# Nanobody replacements against a GNAT family acetyltransferase

The target is a GNAT family acetyltransferase: MDERHRVDGRQDGELTDVGQRSDAEQLSAILVDGRRAGLTAYRDRGEQRVFFHTETDDAFAGRGLAGELVRQALADVRASGKRIVPVCPYVASYLERHDGFAGITDPVTPDVLAWLEEQLT

The starting nanobody, numbered sequentially along its chain: EVQLVESGGGLVQPGGSLRLSCAASGFTFMSSPMSWVRQAPGKGLEWIGRIYNPEITAYNPSLKSLVTISRDNSKNTLYLQMNSLRAEDTATYYCARPVFMRGLTIYWGQGTTVTVSS

The predicted pose of the binder on its target:
């Protein structure tokens, strides 16, 4: 079992949310009962984690999963000593509503965006 | 069901301008990056650009001066403005949406055809 902090979303016998980061896929995901219910994708640029896409499965709509997913993903950035670059609109919007990560958030610059497009092609 | 429907294509004279639209449904449009891609007759696909939000857009450097991508999240609509059109811009234009949930899958519209001719 991974020693890193795991976020369980509910008490025993109900819905269980588990955050999980995949280095191979370069994304953080949230699992509900073992099923991937959402993800936020990133690429690492040195000490910057550049988030560019967030999606959730419609089957789990209305459960606040996207917000919890992003919170966990950003907490992982902090624990890793990295910084956040919020290219993804959902991550950017989350950061506008929540102050807890302001100290490790970098602006989206032309250099980062150009670099990101090279990573995605 | 995800649907992407392009419109606004047609015959246009050289030097003209045209705005293409892509109506999107079946997913959360505002949180998804969207792309425009074109394919000229007998040629491969050419990426035009990607828009992440109304303020963050990346362009193919070859086309940057000729096109503007925008989106209206309240109408779930993606736009491509093209100016100073030339015969080489004759192509079928597609909007595209990547999805990562089940491995990388790209959803494409049916395309809208732009013909630049006298």
């Amino acid at each position: 079992m991974d020693e890193r902090h795991r976020v369980d979303g509910r008490q025993d016998g109900e819905l269980t949310d588990v955050g999980q980061r995949s280095d191979a896929e370069q994304l953080s995901a949230i699992l509900v009962d073992g099923r991937r219910a959402g993800l936020t994708a990133y690429r690492d640029r040195g000490e910057q984690r550049v988030f560019f896409h967030t999606e959730t499965d419609d089957a789990f709509a209305g459960r606040g999963l996207a917000g919890e997913l992003v919170r966990q993903a950003l907490a992982d950035v902090r624990a890793s000593g990295k910084r956040i670059v919020p290219v993804c609109p959902y991550v950017a919007s989350y950061l506008e509503r929540h102050d807890g990560f302001a100290g490790i958030t970098d602006p989206v610059t032309p250099d980062v965006l150009a670099w990101l497009e090279e990573q995605l092609t | 069901e995800v649907q992407l429907v392009e419109s606004g294509g047609g015959l246009v004279q050289p030097g003209g301008s045209l705005r293409l639209s892509c109506a999107a449904s079946g997913f959360t449009f505002m949180s998804s990056p969207m792309s425009w891609v074109r394919q000229a007759p007998g040629k491969g696909l050419e990426w035009i650009g990607r828009i992440y939000n109304p303020e963050i857009t990346a362009y193919n450097p070859s086309l940057k001066s000729l096109v503007t991508i925008s989106r209206d999240n309240s109408k779930n609509t993606l736009y491509l403005q093209m100016n100073s059109l030339r015969a080489e811009d004759t192509a079928t234009y597609y909007c595209a949406r990547p999805v990562f949930m089940r491995g990388l899958t790209i959803y494409w519209g049916q395309g809208t055809t732009v013909t630049v001719s006298s």

All structures and binding outcomes here are computed predictions, not measurements.

## Round 1: p.Thr57Leu and p.Ala58Asn

Both replacements are in the binder's CDR2, where Thr57 grazes target Leu113 and Ala58 rests against target Glu117. Relative to the starting design, our first parent, the pair makes a poorer predicted binder.

The variant cannot be placed reliably. Larger side chains may fit badly beside this target helix, but neither replacement can be blamed alone.

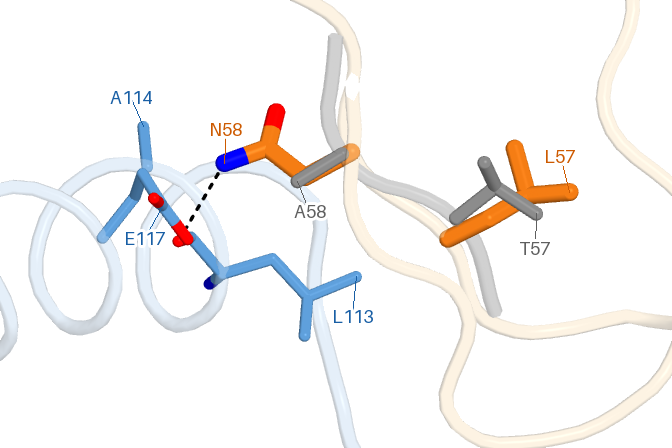
Binder p.Thr57Leu and p.Ala58Asn, with old side chains gray, new ones orange, and target Leu113, Ala114 and Glu117 blue. Only one of the repeated predictions is pictured each time, with dashes for its possible hydrogen bonds; the discussion ignores those that don't recur across predictions.

## Round 2: p.Phe100Ile

Binder Phe100, in CDR3, lies against target strand residues Leu39, Phe52 and His53, and its backbone hydrogen-bonds to target Glu55. With isoleucine, the nanobody is predicted to bind about the same, so the parent stays.

Ile100 keeps only target Leu39, and the pose shifts. Binder Arg50 loses its salt bridge to target Glu117, while binder Ser35 gains a hydrogen bond to target Asp17 and binder Tyr52 reaches target His53 and Leu120. Gains elsewhere may offset the losses.

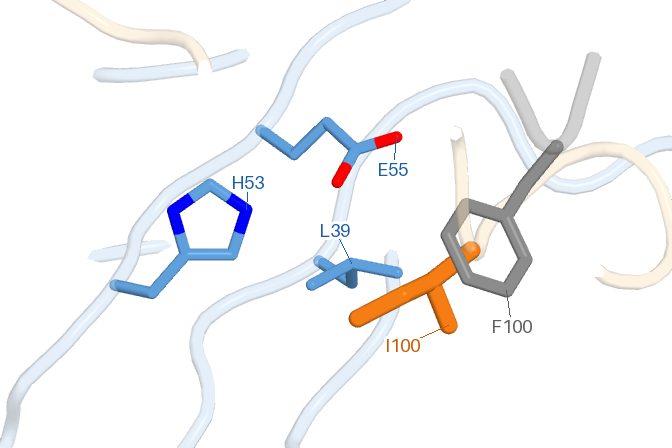
Binder p.Phe100Ile near target Leu39, His53 and Glu55, with the old binder laid onto the new pose.

## Round 3: p.Phe100Lys

Lysine now replaces the binder ring that meets target Leu39, Phe52 and His53. Under this replacement, predicted binding is far worse.

No dependable pose emerges. A likely reason is that this largely nonpolar patch offers little compensation for stripping water from a charged amine.

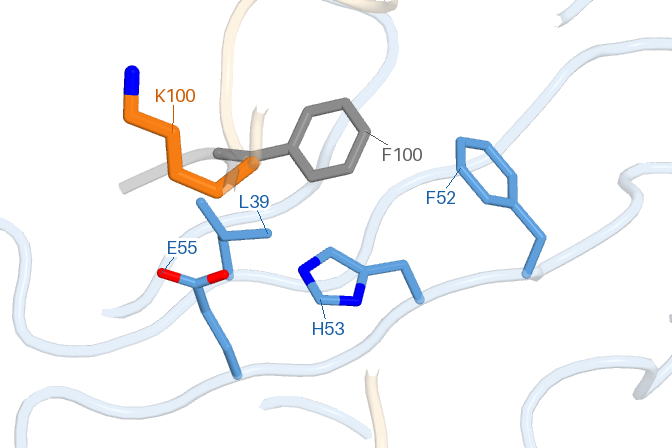
Binder p.Phe100Lys with target Leu39, Phe52, His53 and Glu55.

## Round 4: p.Val99Tyr

Binder Val99, also in CDR3, only brushes target Glu55. Compared with the parent, tyrosine gives a roughly equivalent predicted binder and is not kept.

Tyr99 does settle against target Glu55, but a ring beside a charged side chain apparently adds little. More contact need not mean a better design.

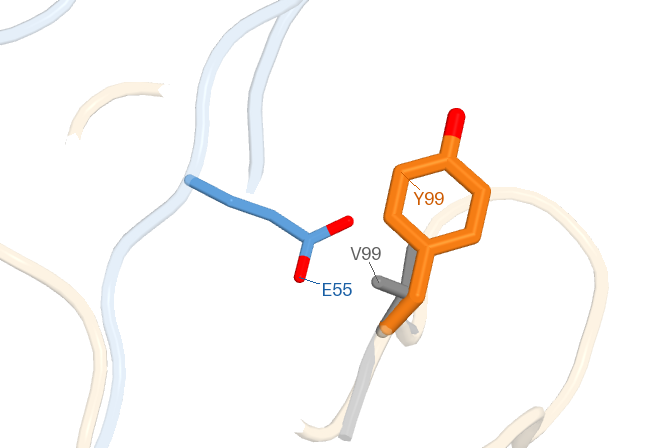
Binder p.Val99Tyr beside target Glu55.

## Round 5: p.Met101Phe

In CDR3, binder Met101 spans target strand residues Arg36, Ala37, Gly38, Leu39, Glu55 and Thr56, with a backbone hydrogen bond to Glu55. Phenylalanine is predicted to make the nanobody bind worse.

Its placement becomes uncertain. Both residues are hydrophobic, so shape is the likelier issue: methionine can bend along a surface that a rigid ring may not fit.

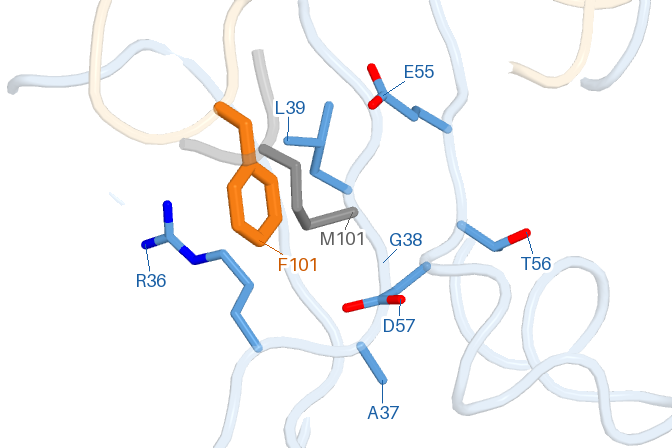
Binder p.Met101Phe among target Arg36 to Leu39 and Glu55 to Asp57.

## Round 6: p.Ile56Thr

Binder Ile56, in CDR2, nestles against target Val108 and Leu113. With threonine there, modelled binding is worse.

The pose is too uncertain to read contacts from. Threonine keeps the branched shape but is shorter and carries a hydroxyl, probably a poor match for these aliphatic partners.

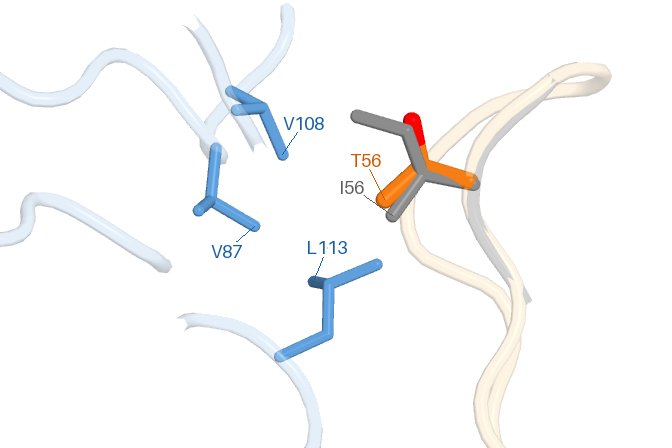
Binder p.Ile56Thr with target Val87, Val108 and Leu113.

## Round 7: p.Gly26Ser and p.Phe100Gly

Binder Gly26, in CDR1, skims target Asp58, while binder Phe100 covers target Leu39, Phe52 and His53. Against the parent, these replacements make a far poorer predicted binder.

There is no trustworthy pose. Glycine removes the ring and loosens the CDR3 backbone, a plausible cause, although its effect cannot be separated from the serine's.

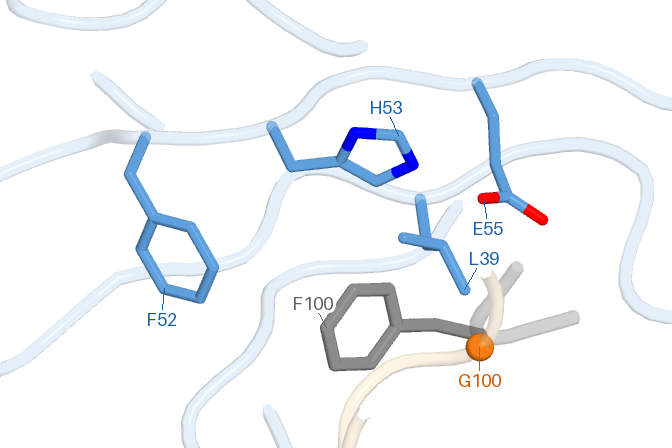
Binder p.Phe100Gly near target Leu39, Phe52, His53 and Glu55, with the variant laid onto the earlier design's pose.

## Round 8: p.Ser31Asn

Binder Ser31, in CDR1, makes only glancing contact with target His53, Thr54 and Pro89. Asparagine is predicted to make the nanobody bind better, and this variant becomes the parent.

Asn31 leans against target Tyr90, though binder Asn53 loses target Pro89. The longer side chain seems to reach a helix surface that serine cannot use.

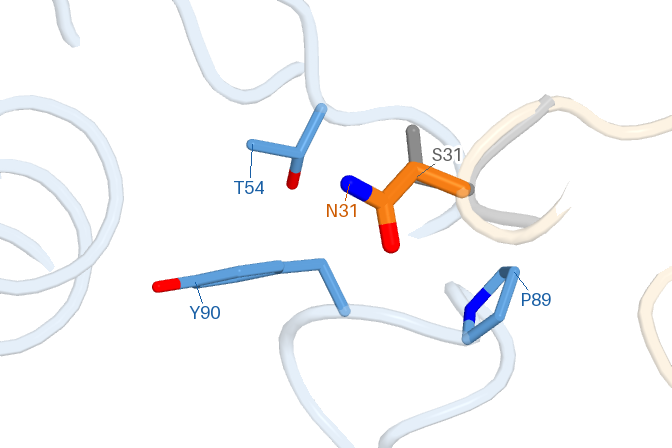
Binder p.Ser31Asn with target Thr54, Pro89 and Tyr90.

## Round 9: p.Asn31Tyr and p.Arg102Lys

Binder Asn31 contacts target Tyr90, whereas Arg102 in CDR3 has no consistent target partner. Under the two replacements, predicted binding is better, and both carry forward.

Tyr31 lies against target Pro89 and Tyr90, and binder Pro33 also gains Pro89. Lys102 still has no regular partner. Aromatic rings pair well with proline and with each other, making Tyr31 an attractive explanation, but this round does not isolate it.

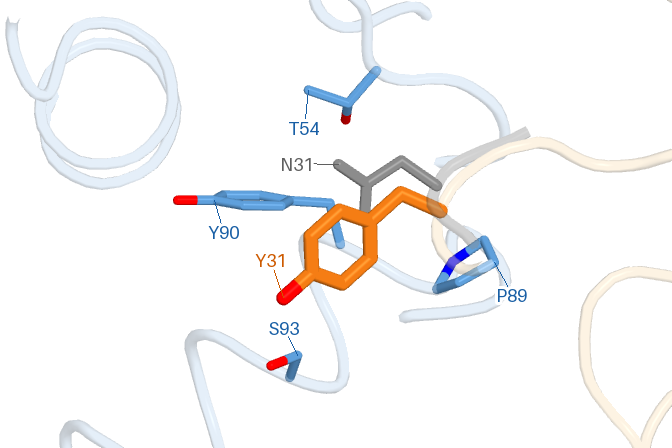
Binder p.Asn31Tyr with target Thr54, Pro89, Tyr90 and Ser93.

## Round 10: p.Tyr31Arg and p.Arg50Ile

Binder Tyr31 covers target Pro89 and Tyr90, and Arg50 in CDR2 forms the salt bridge to target Glu117. Relative to the parent, the double replacement makes a far poorer predicted binder.

The pose shifts. Arg31 merely grazes target His53, Thr54, Thr56 and Asp58, and Ile50 finds no lasting partner. Binder Pro33 trades target Pro89 for His53, binder Trp47 loses target Glu117, and binder Tyr52 loses target Val87. Removing the ring and breaking the charge pair may both contribute.

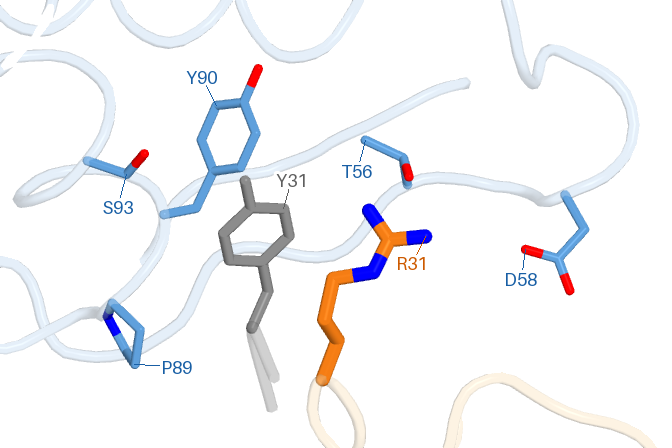
Binder p.Tyr31Arg with target Thr56, Asp58, Pro89, Tyr90 and Ser93.

## Round 11: p.Pro33His and p.Ala58Tyr

Binder Pro33, in CDR1, meets target Pro89, and binder Ala58 now sits against target Leu113 and Glu117. With both replaced, the nanobody is expected to bind about the same, so neither replacement is kept.

His33 contacts and hydrogen-bonds to target His53, and Tyr58 adds target Ala114 to alanine's partners. However, binder Tyr31 loses target Pro89, so the changes may cancel. Position 58 can evidently hold a large residue in this combination.

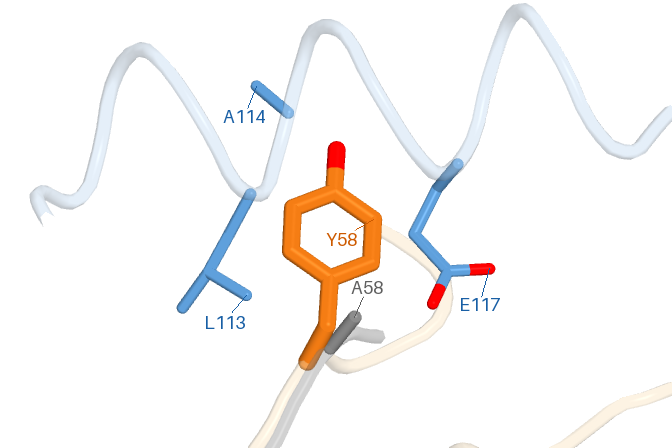
Binder p.Ala58Tyr beside target Leu113, Ala114 and Glu117.

## Round 12: p.Phe100Tyr

This replacement adds a hydroxyl to the binder ring facing target Leu39, Phe52 and His53. Under it, computed binding is better, and the variant becomes the parent.

Tyr100 retains those partners and the backbone hydrogen bond to target Glu55. Binder Met101 regains target Thr56, a contact seen in the starting design. The loop may seat more snugly, but no new hydrogen bond explains the hydroxyl's benefit.

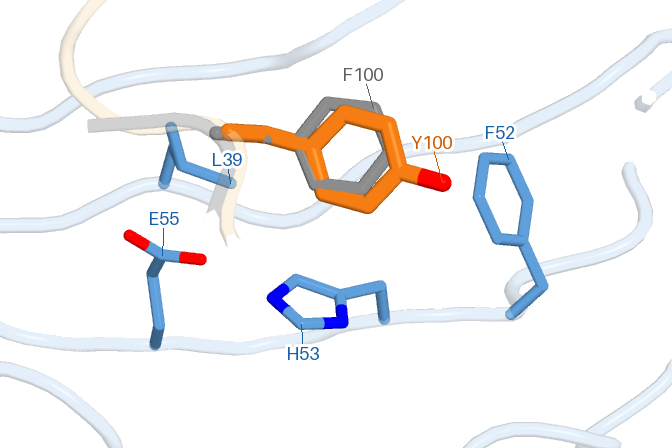
Binder p.Phe100Tyr with target Leu39, Phe52, His53 and Glu55.

## Round 13: p.Thr57Glu and p.Tyr100Phe

Binder Thr57 lightly touches target Leu113, while binder Tyr100 rests on target Leu39, Phe52 and His53. Compared with the parent, the pair gives a poorer predicted binder.

Both new residues keep their predecessors' contacts, but binder Tyr52 loses target Leu113 and binder Met101 loses target Thr56. Undoing the previous round could account for the decline, so the glutamate's own effect is unresolved.

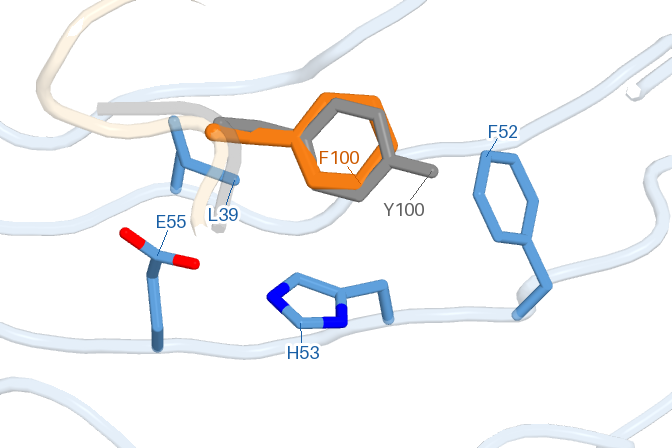
Binder p.Tyr100Phe with target Leu39, Phe52, His53 and Glu55.

## Round 14: p.Tyr100Arg

Arginine replaces binder Tyr100 at target Leu39, Phe52 and His53. The nanobody is predicted to bind far worse.

It adopts a different pose, in which Arg100 keeps only the backbone hydrogen bond to target Glu55. As with lysine, positive charge seems unsuited to this patch, even with a glutamate nearby.

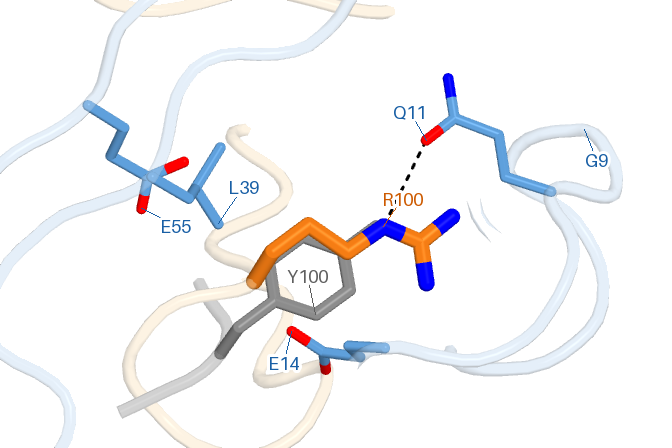
Binder p.Tyr100Arg near target Gly9, Gln11, Glu14, Leu39 and Glu55, with the old binder laid onto the new pose.

## Round 15: p.Tyr31Asp

Binder Tyr31 lies across target Pro89 and Tyr90. With aspartate instead, predicted binding is worse.

Asp31 only brushes target Thr54, Pro89 and Tyr90. A short carboxylate probably cannot cover those rings and prefers to stay hydrated. This single replacement supports a role for Tyr31 itself.

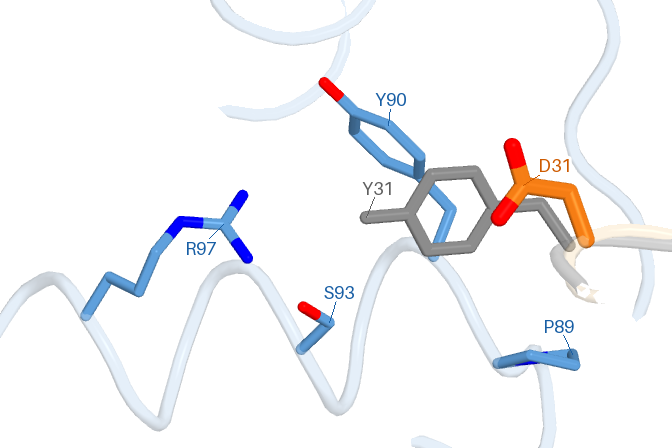
Binder p.Tyr31Asp with target Pro89, Tyr90, Ser93 and Arg97.

## Round 16: p.Tyr52Asp

Binder Tyr52, in CDR2, sits among target Val87, Pro89 and Leu113 and hydrogen-bonds to target Glu117. Relative to the parent, aspartate makes a far poorer predicted binder.

The variant has no reliable placement. It likely pays twice, losing nonpolar contact and bringing a negative charge near target Glu117.

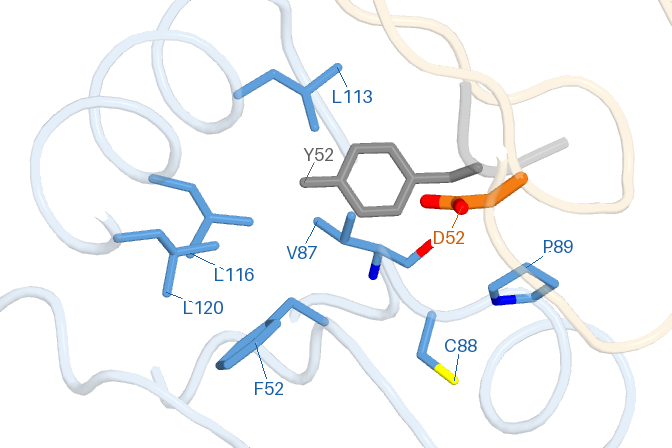
Binder p.Tyr52Asp with target Val87, Pro89, Leu113, Leu116 and Leu120.

## The design with p.Ser31Tyr, p.Phe100Tyr and p.Arg102Lys

The round 12 variant ranks best overall. Its interface is confidently modelled, and it is predicted to bind far better than the start.

Its sequence: EVQLVESGGGLVQPGGSLRLSCAASGFTFMYSPMSWVRQAPGKGLEWIGRIYNPEITAYNPSLKSLVTISRDNSKNTLYLQMNSLRAEDTATYYCARPVYMKGLTIYWGQGTTVTVSS

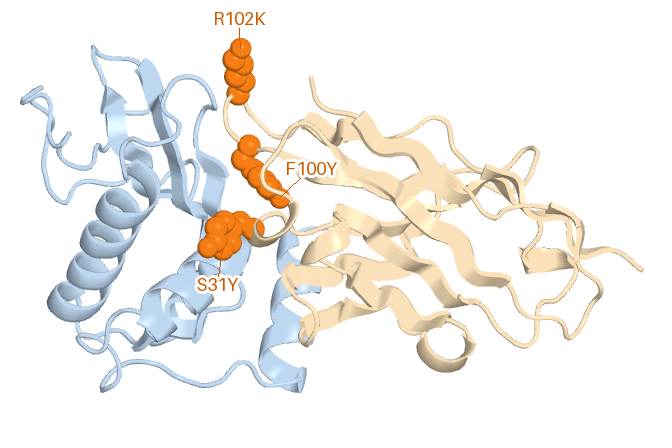
The whole complex, with the target pale blue, the binder pale orange, and the replaced side chains Tyr31, Tyr100 and Lys102 as orange spheres.

## What this target wants from a binder

At the target's strands, the predictions favor a sizeable uncharged residue at binder position 100 and flexible methionine at 101, both making backbone hydrogen bonds to target Glu55. Tyrosine ranks above phenylalanine at 100, and isoleucine roughly matches phenylalanine with a shifted pose.

At the helices and nearby loops, they favor binder Tyr31 over target Pro89 and Tyr90, binder Tyr52 among target Val87, Pro89 and Leu113, and nonpolar binder Ile56 against target Val108 and Leu113. Target Glu117 takes a salt bridge from binder Arg50 and a hydrogen bond from Tyr52, flanked by binder Ala58 and framework Trp47.

On the binder, the predictions argue against positive charge at 100, aspartate at 31 or 52, threonine at 56 and phenylalanine at 101. Glycine at 100 and losing Arg50 also look risky, though each appears only alongside another replacement. Extra aromatic bulk at 99, or at 58 together with His33, brings no clear predicted benefit.